# Reading a nanobody interface with a DUF3567 protein

The target is a DUF3567 domain-containing protein from Betaproteobacteria, and the sequence used may be just one domain of it. The binding site is mostly helical, with an adjoining loop.

Target sequence: MRTIFNSDNYCVVLFPETPQGPAYEIMDKQGRREVFVDGDLAQAFKHKVSALMAEQPGEDEIDQFLAQFDGIMQTKLVFH

Starting nanobody (VHH): QVQLQESGGGLVQAGGSLRLSCAVSGITVSTHDMYWYRQAPGKQRELVAIILSSGQIYYADSAKGRFTISRDNTKNTVYLQMDNLKPEDTAVYYCNADYDYREYWGQGTQVTVSS

In silico complex, binder last:
Amino acid sequence: MRTIFNSDNYCVVLFPETPQGPAYEIMDKQGRREVFVDGDLAQAFKHKVSALMAEQPGEDEIDQFLAQFDGIMQTKLVFH
Amino acid sequence: QVQLQESGGGLVQAGGSLRLSCAVSGITVSTHDMYWYRQAPGKQRELVAIILSSGQIYYADSAKGRFTISRDNTKNTVYLQMDNLKPEDTAVYYCNADYDYREYWGQGTQVTVSS
């Protein structure tokens, strides 16, 4: 596993490729929670991040992107 | 060339419904992930809904239970059905896709919800 982004607000860890493709752990430091993203959603996240990184974004731009996905991913972690 | 064109916005009273359409060319909606975003005046753009190429669907908390994303593969079109609209849903709605390490955006369609 490898940390691919780390700010005051978010940390993103890439897990080694699995038979299902890449997986990510996204830590929301201010919200004090984390989300594990795998499967088709992880592939979509990878493609979005790749498109974003091609424009050489600042740290704040990456934080804003992660905040948008954080809202979507909260609905996946309804239990426990 | 990848092109996205939104339509279906307008003025509607609170509690009303609208269906937004995103006509897509240059890529196929059945094999690419498609996104709806919105941006209210003076606010950051926010992600509203996702339909993945696999058919899996995700919603933001603000949209869950009221909005429905769908696609029509024969028309190469993505839809956002918006029900029980509230004044806070007032925004420009954008269709978005990623292809070949680039993001593509439509010009947006205005949705205005009056109280």

Residues are numbered sequentially along each chain, not by an antibody scheme. Every structure and binding effect described here was computed, not measured.

In the starting model, the target's K48 was surrounded by the binder's Y35, N96, D98 and E103. The binder's CDR2 lay against target D40, L41 and I72, while its framework reached Q64, Q68 and F69. Each trial made swaps in the best design so far, called the parent.

## 1. Y35H + Y101T

Y35H + Y101T was predicted to be very damaging. In the parent, Y35 of CDR1 rested on the target's K48, and Y101 of CDR3 on its S50. The variant had no reliable pose. Shrinking both side chains may have removed too much contact surface.

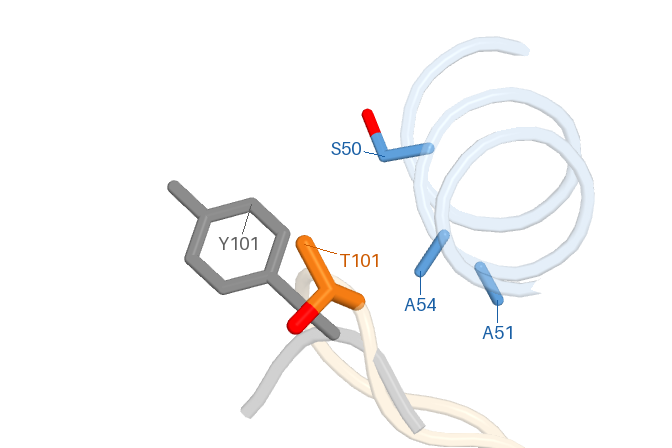
Y101T near target S50, A51 and A54, with the old side chain in gray, the new one in orange and target residues in blue. Dashes in these pictures mark polar contacts in a single prediction; the text counts only contacts that most of the models share.

## 2. I50F + Y58I

With I50F + Y58I, both in CDR2, predicted binding was weaker. F50 kept its predecessor's contact with target I72 and added L41, whereas I58 gave up L41 and touched only I72. The hydrophobic patch stayed covered and contacts appeared elsewhere, so the contacts do not explain the decline.

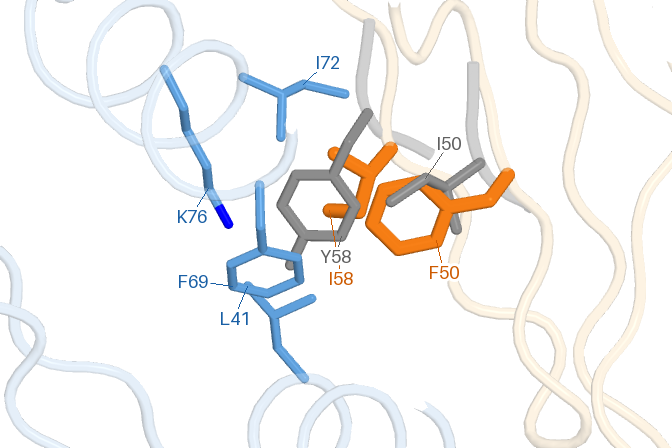
Y58I and I50F with target L41, F69, I72 and K76.

## 3. Q56Y + D98W

Q56Y + D98W was expected to hurt badly. Q56 of CDR2 had only grazed target D40, but D98 of CDR3 had formed a salt bridge with target K48. No dependable pose emerged. Losing that charge pair is a plausible cause, though neither swap was tested alone.

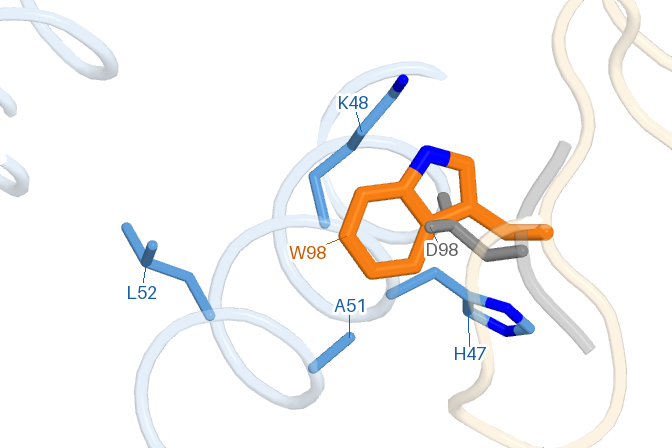
D98W beside target H47, K48, A51 and L52.

## 4. I50L + N96D

The pair I50L + N96D was computed to be unfavorable. L50 still lay against target I72, and in CDR3 the hydrogen bond from N96 to target K48 became a salt bridge from D96. With D98 and E103 already serving that lysine, another acid may have crowded negative charge, but leucine's different shape could also be responsible.

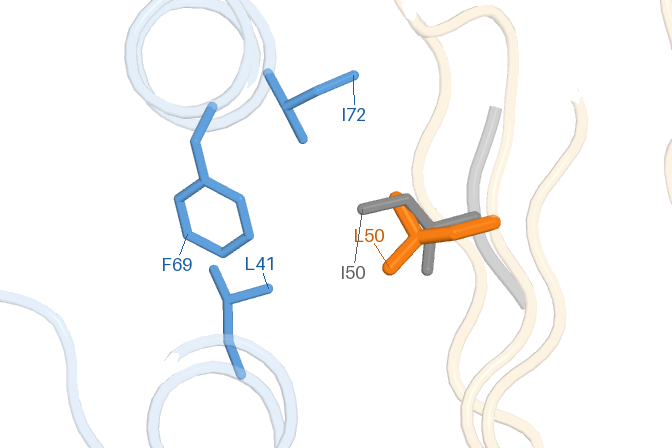
I50L near target L41, F69 and I72.

## 5. H32N + Y35W + Q56L

Predicted binding was stronger with H32N + Y35W + Q56L, and this design became the parent. The larger W35 ring kept target K48 and extended to F65 and F69. L56 settled against target D40, while position 32 in CDR1 made no lasting contact before or after. Tryptophan suits a surface of aromatic rings and lysine methylenes, although this trial could not divide the credit.

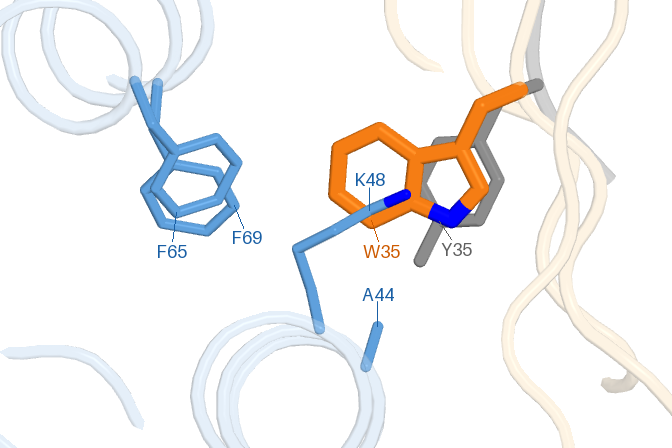
Y35W among target A44, K48, F65 and F69.

## 6. W35V + N96Q

W35V + N96Q was computed to be strongly unfavorable. Valine is much too short to span target K48, F65 and F69 as W35 had, and glutamine lengthens the side chain that had hydrogen-bonded to K48. The variant could not be placed with confidence, perhaps because both supports of the lysine were disturbed.

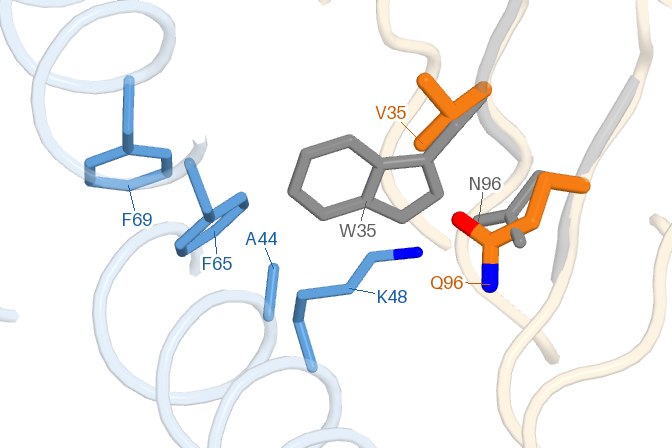
W35V and N96Q laid onto the parent's pose, with target A44, K48, F65 and F69.

## 7. L52R

On its own, L52R was expected to hurt severely. The binder's L52, in CDR2, had rested against target D40. An arginine might seem a natural partner for that acid, yet no credible pose resulted. The spot probably favors compact nonpolar packing over a long, charged side chain.

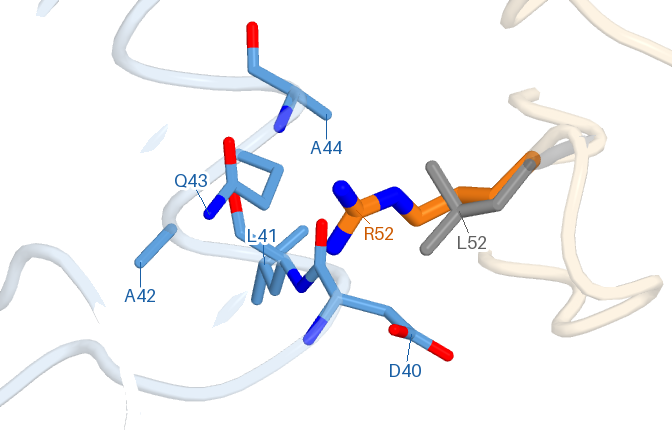
L52R laid onto the parent's pose, near target D40, L41, A42, Q43 and A44.

## 8. W35F

W35F weakened predicted binding. F35 retained target K48 but reached neither F65 nor F69, and other contacts with target A44, H47 and Q68 disappeared. This single swap suggests that an aromatic ring was not enough and that tryptophan's reach mattered.

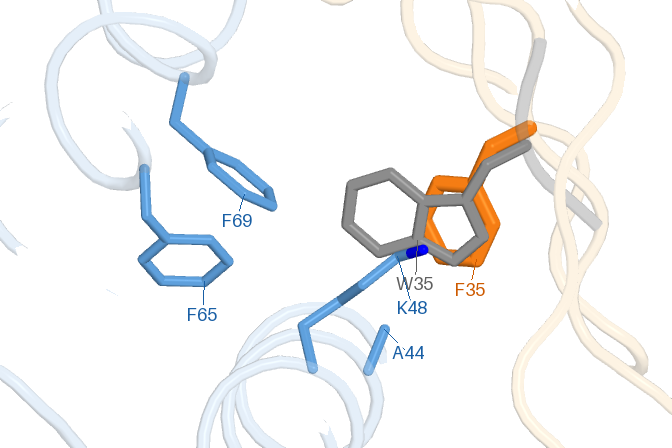
W35F with target A44, K48, F65 and F69.

## 9. S53K + E103T

S53K + E103T was predicted to be advantageous and was carried forward. Position 53 in CDR2 had no stable target contact either way. T103 gave up the glutamate's salt bridge to target K48 and merely brushed K48 and A51.

In the framework, Y37 now met target K48, L47 made a backbone hydrogen bond with Q68, and A60 touched G71. Some contacts were lost, including the one between W35 and target F65. The binder may have settled into a better position overall.

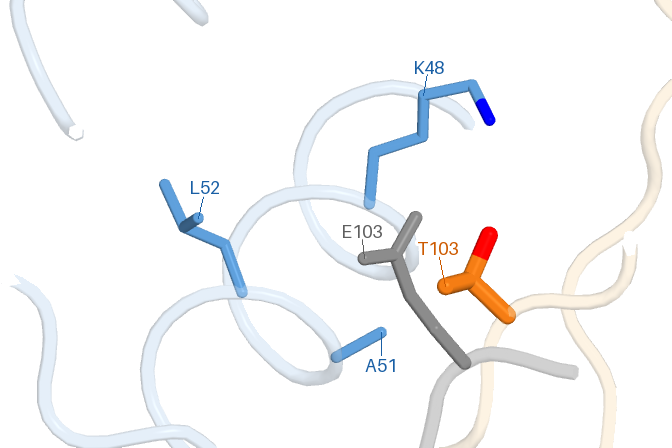
E103T next to target K48, A51 and L52.

## 10. S54E

S54E was computed to be favorable, giving a new parent. This CDR2 swap replaced a hydrogen bond to target D40 with a glutamate lying against the same acid, an arrangement that should be repulsive. The local chemistry does not explain the gain. Farther away, framework Q44 gained contacts with target Q64 and A67, and R45 gained a hydrogen bond to Q68, which may have compensated.

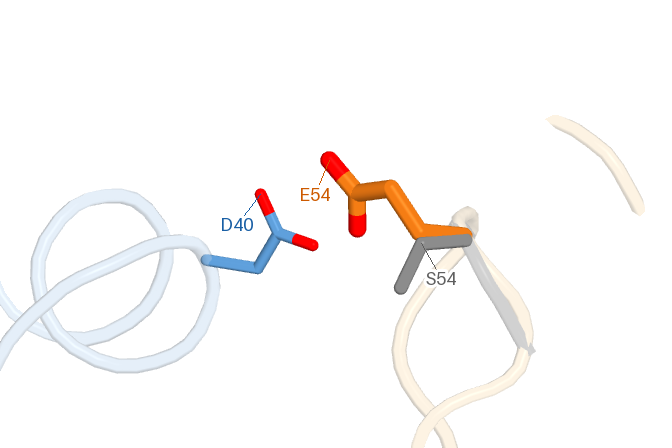
S54E beside target D40.

## 11. K53S + T103D

Predicted binding was far weaker after K53S + T103D. In the parent, K53 only skimmed target H47, and T103 only skimmed K48 and A51. The variant yielded no trustworthy pose, which those light contacts hardly explain. It did restore both the serine and the negative charge removed in trial 9, supporting that pair of swaps without separating them.

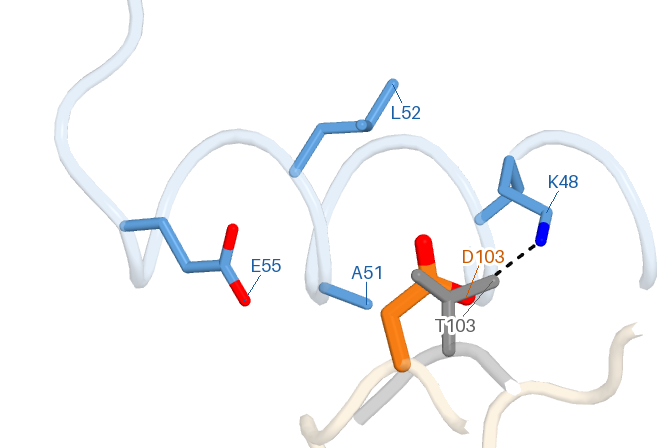
T103D near target K48, A51, L52 and E55.

## 12. Y58L

Y58L was expected to help, and it joined the parent. By then Y58 touched only target L41, whereas L58 engaged both L41 and I72, though the binder's L56 lost contact with D40. Leucine's branched, nonpolar tip appears to fit these aliphatic residues well.

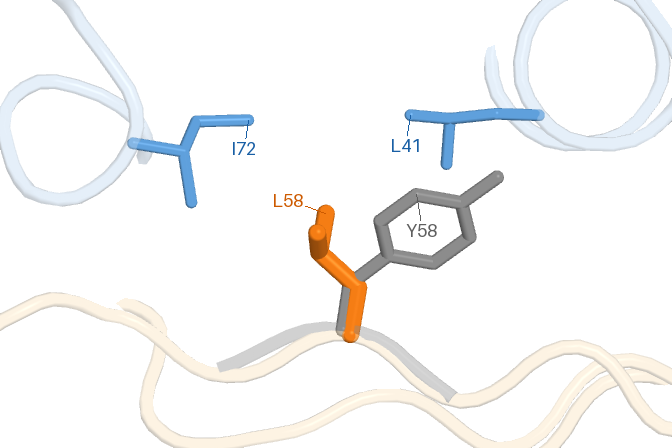
Y58L with target L41 and I72.

## 13. D33Q + L58D

D33Q + L58D was predicted to be highly damaging. In CDR1, Q33 sat more firmly on target A44 than the aspartate had. D58, however, lost target I72 and scarcely reached L41, and framework Y37 left K48. Placing a charge on the hydrophobic patch is the likelier culprit.

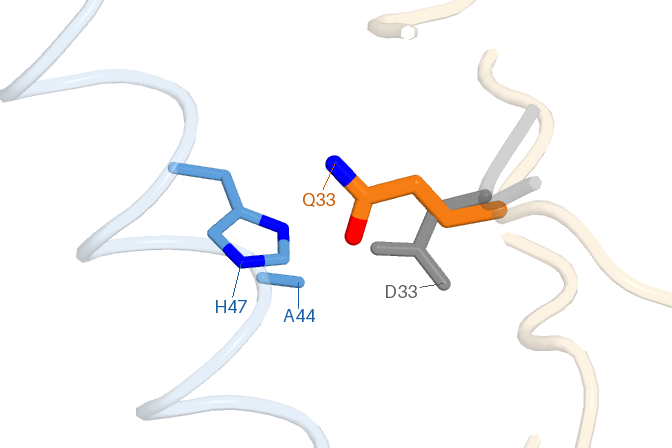
D33Q near target A44 and H47.

## 14. L58V + T103W

The combination L58V + T103W was expected to hurt. W103 hydrogen-bonded to the backbone of target K48 and spread across K48, A51, L52 and F65. Meanwhile the shorter V58 lost target I72, Y37 lost K48, and R45 lost its hydrogen bond to Q68. The new tryptophan contacts may have failed to offset these losses, or may have helped cause them.

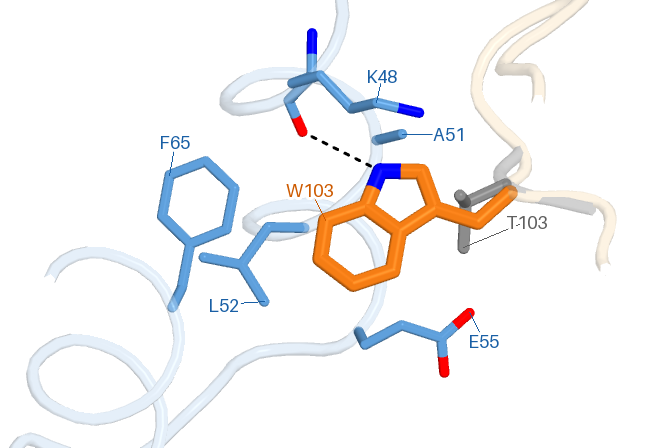
T103W among target K48, A51, L52, E55 and F65.

## 15. N96W

N96W alone made predicted binding much weaker. It replaced the small amide that hydrogen-bonded to target K48 with a bulky ring, and no convincing pose remained. There was probably too little room here. Aspartate and glutamine had also fared worse than asparagine, although each came with another swap.

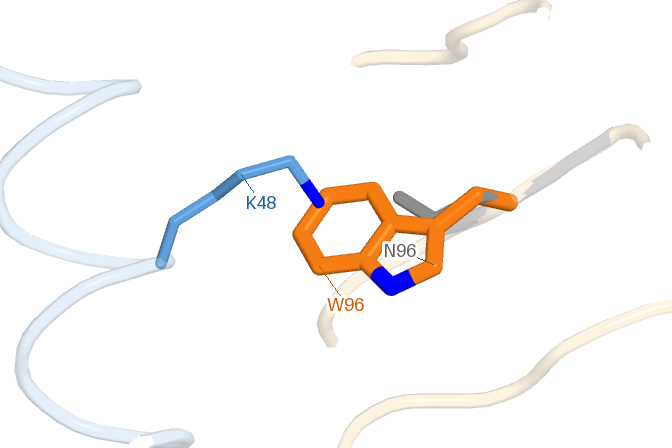
N96W laid onto the parent's pose, beside target K48.

## 16. W35Y + E54S

W35Y + E54S, a return to the starting residues, was computed to be very unfavorable. W35 had covered target A44, K48 and F69, but Y35 held only K48. S54 regained its hydrogen bond to target D40 and removed the like-charge pairing, yet that did not rescue the design. The result agreed with the single swaps of trials 8 and 10.

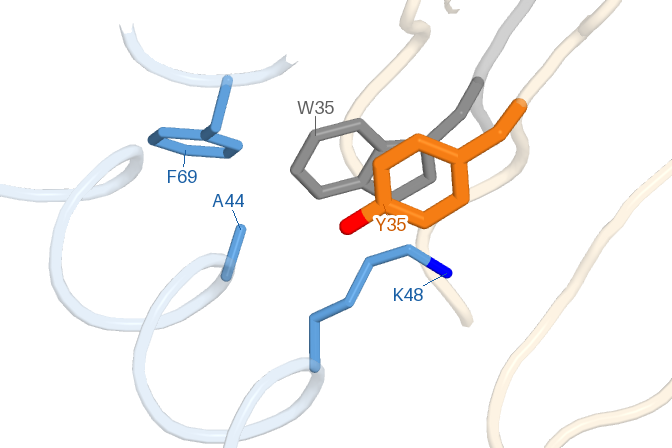
W35Y with target A44, K48 and F69.

## The resulting design

The best design came from trial 12 and carried H32N + Y35W + S53K + S54E + Q56L + Y58L + E103T. Its predicted binding was much stronger than the start's, and its interface was modelled with confidence.

Final sequence: QVQLQESGGGLVQAGGSLRLSCAVSGITVSTNDMWWYRQAPGKQRELVAIILKEGLILYADSAKGRFTISRDNTKNTVYLQMDNLKPEDTAVYYCNADYDYRTYWGQGTQVTVSS

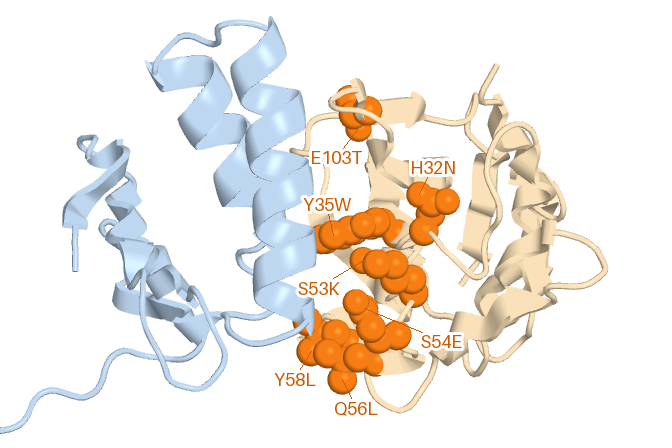
The final complex, with the target in pale blue, the binder in pale orange and the side chains that differ from the start as orange spheres.

## What this target wants

The predictions favor a close, mixed setting for the target's K48. On the binder, that means a tryptophan at 35 that also reaches target A44 and F69, a small amide at 96, an acid at 98 and the ring of Y37.

Around target L41 and I72, they favor leucine at binder positions 52 and 58. The framework anchors the neighboring edge, with R45 and L47 on target Q68, and A60 and D61 on G71, while Y101 of CDR3 rests on target S50. The models also prefer E54 to serine and favor K53 paired with T103, for reasons the direct contacts leave unclear.

The predictions argue against smaller side chains at 35, bulk at 96 and arginine at 52. With less certainty, since these swaps came in pairs, they also discourage removing D98, shortening or charging position 58, and adding further acids around target K48.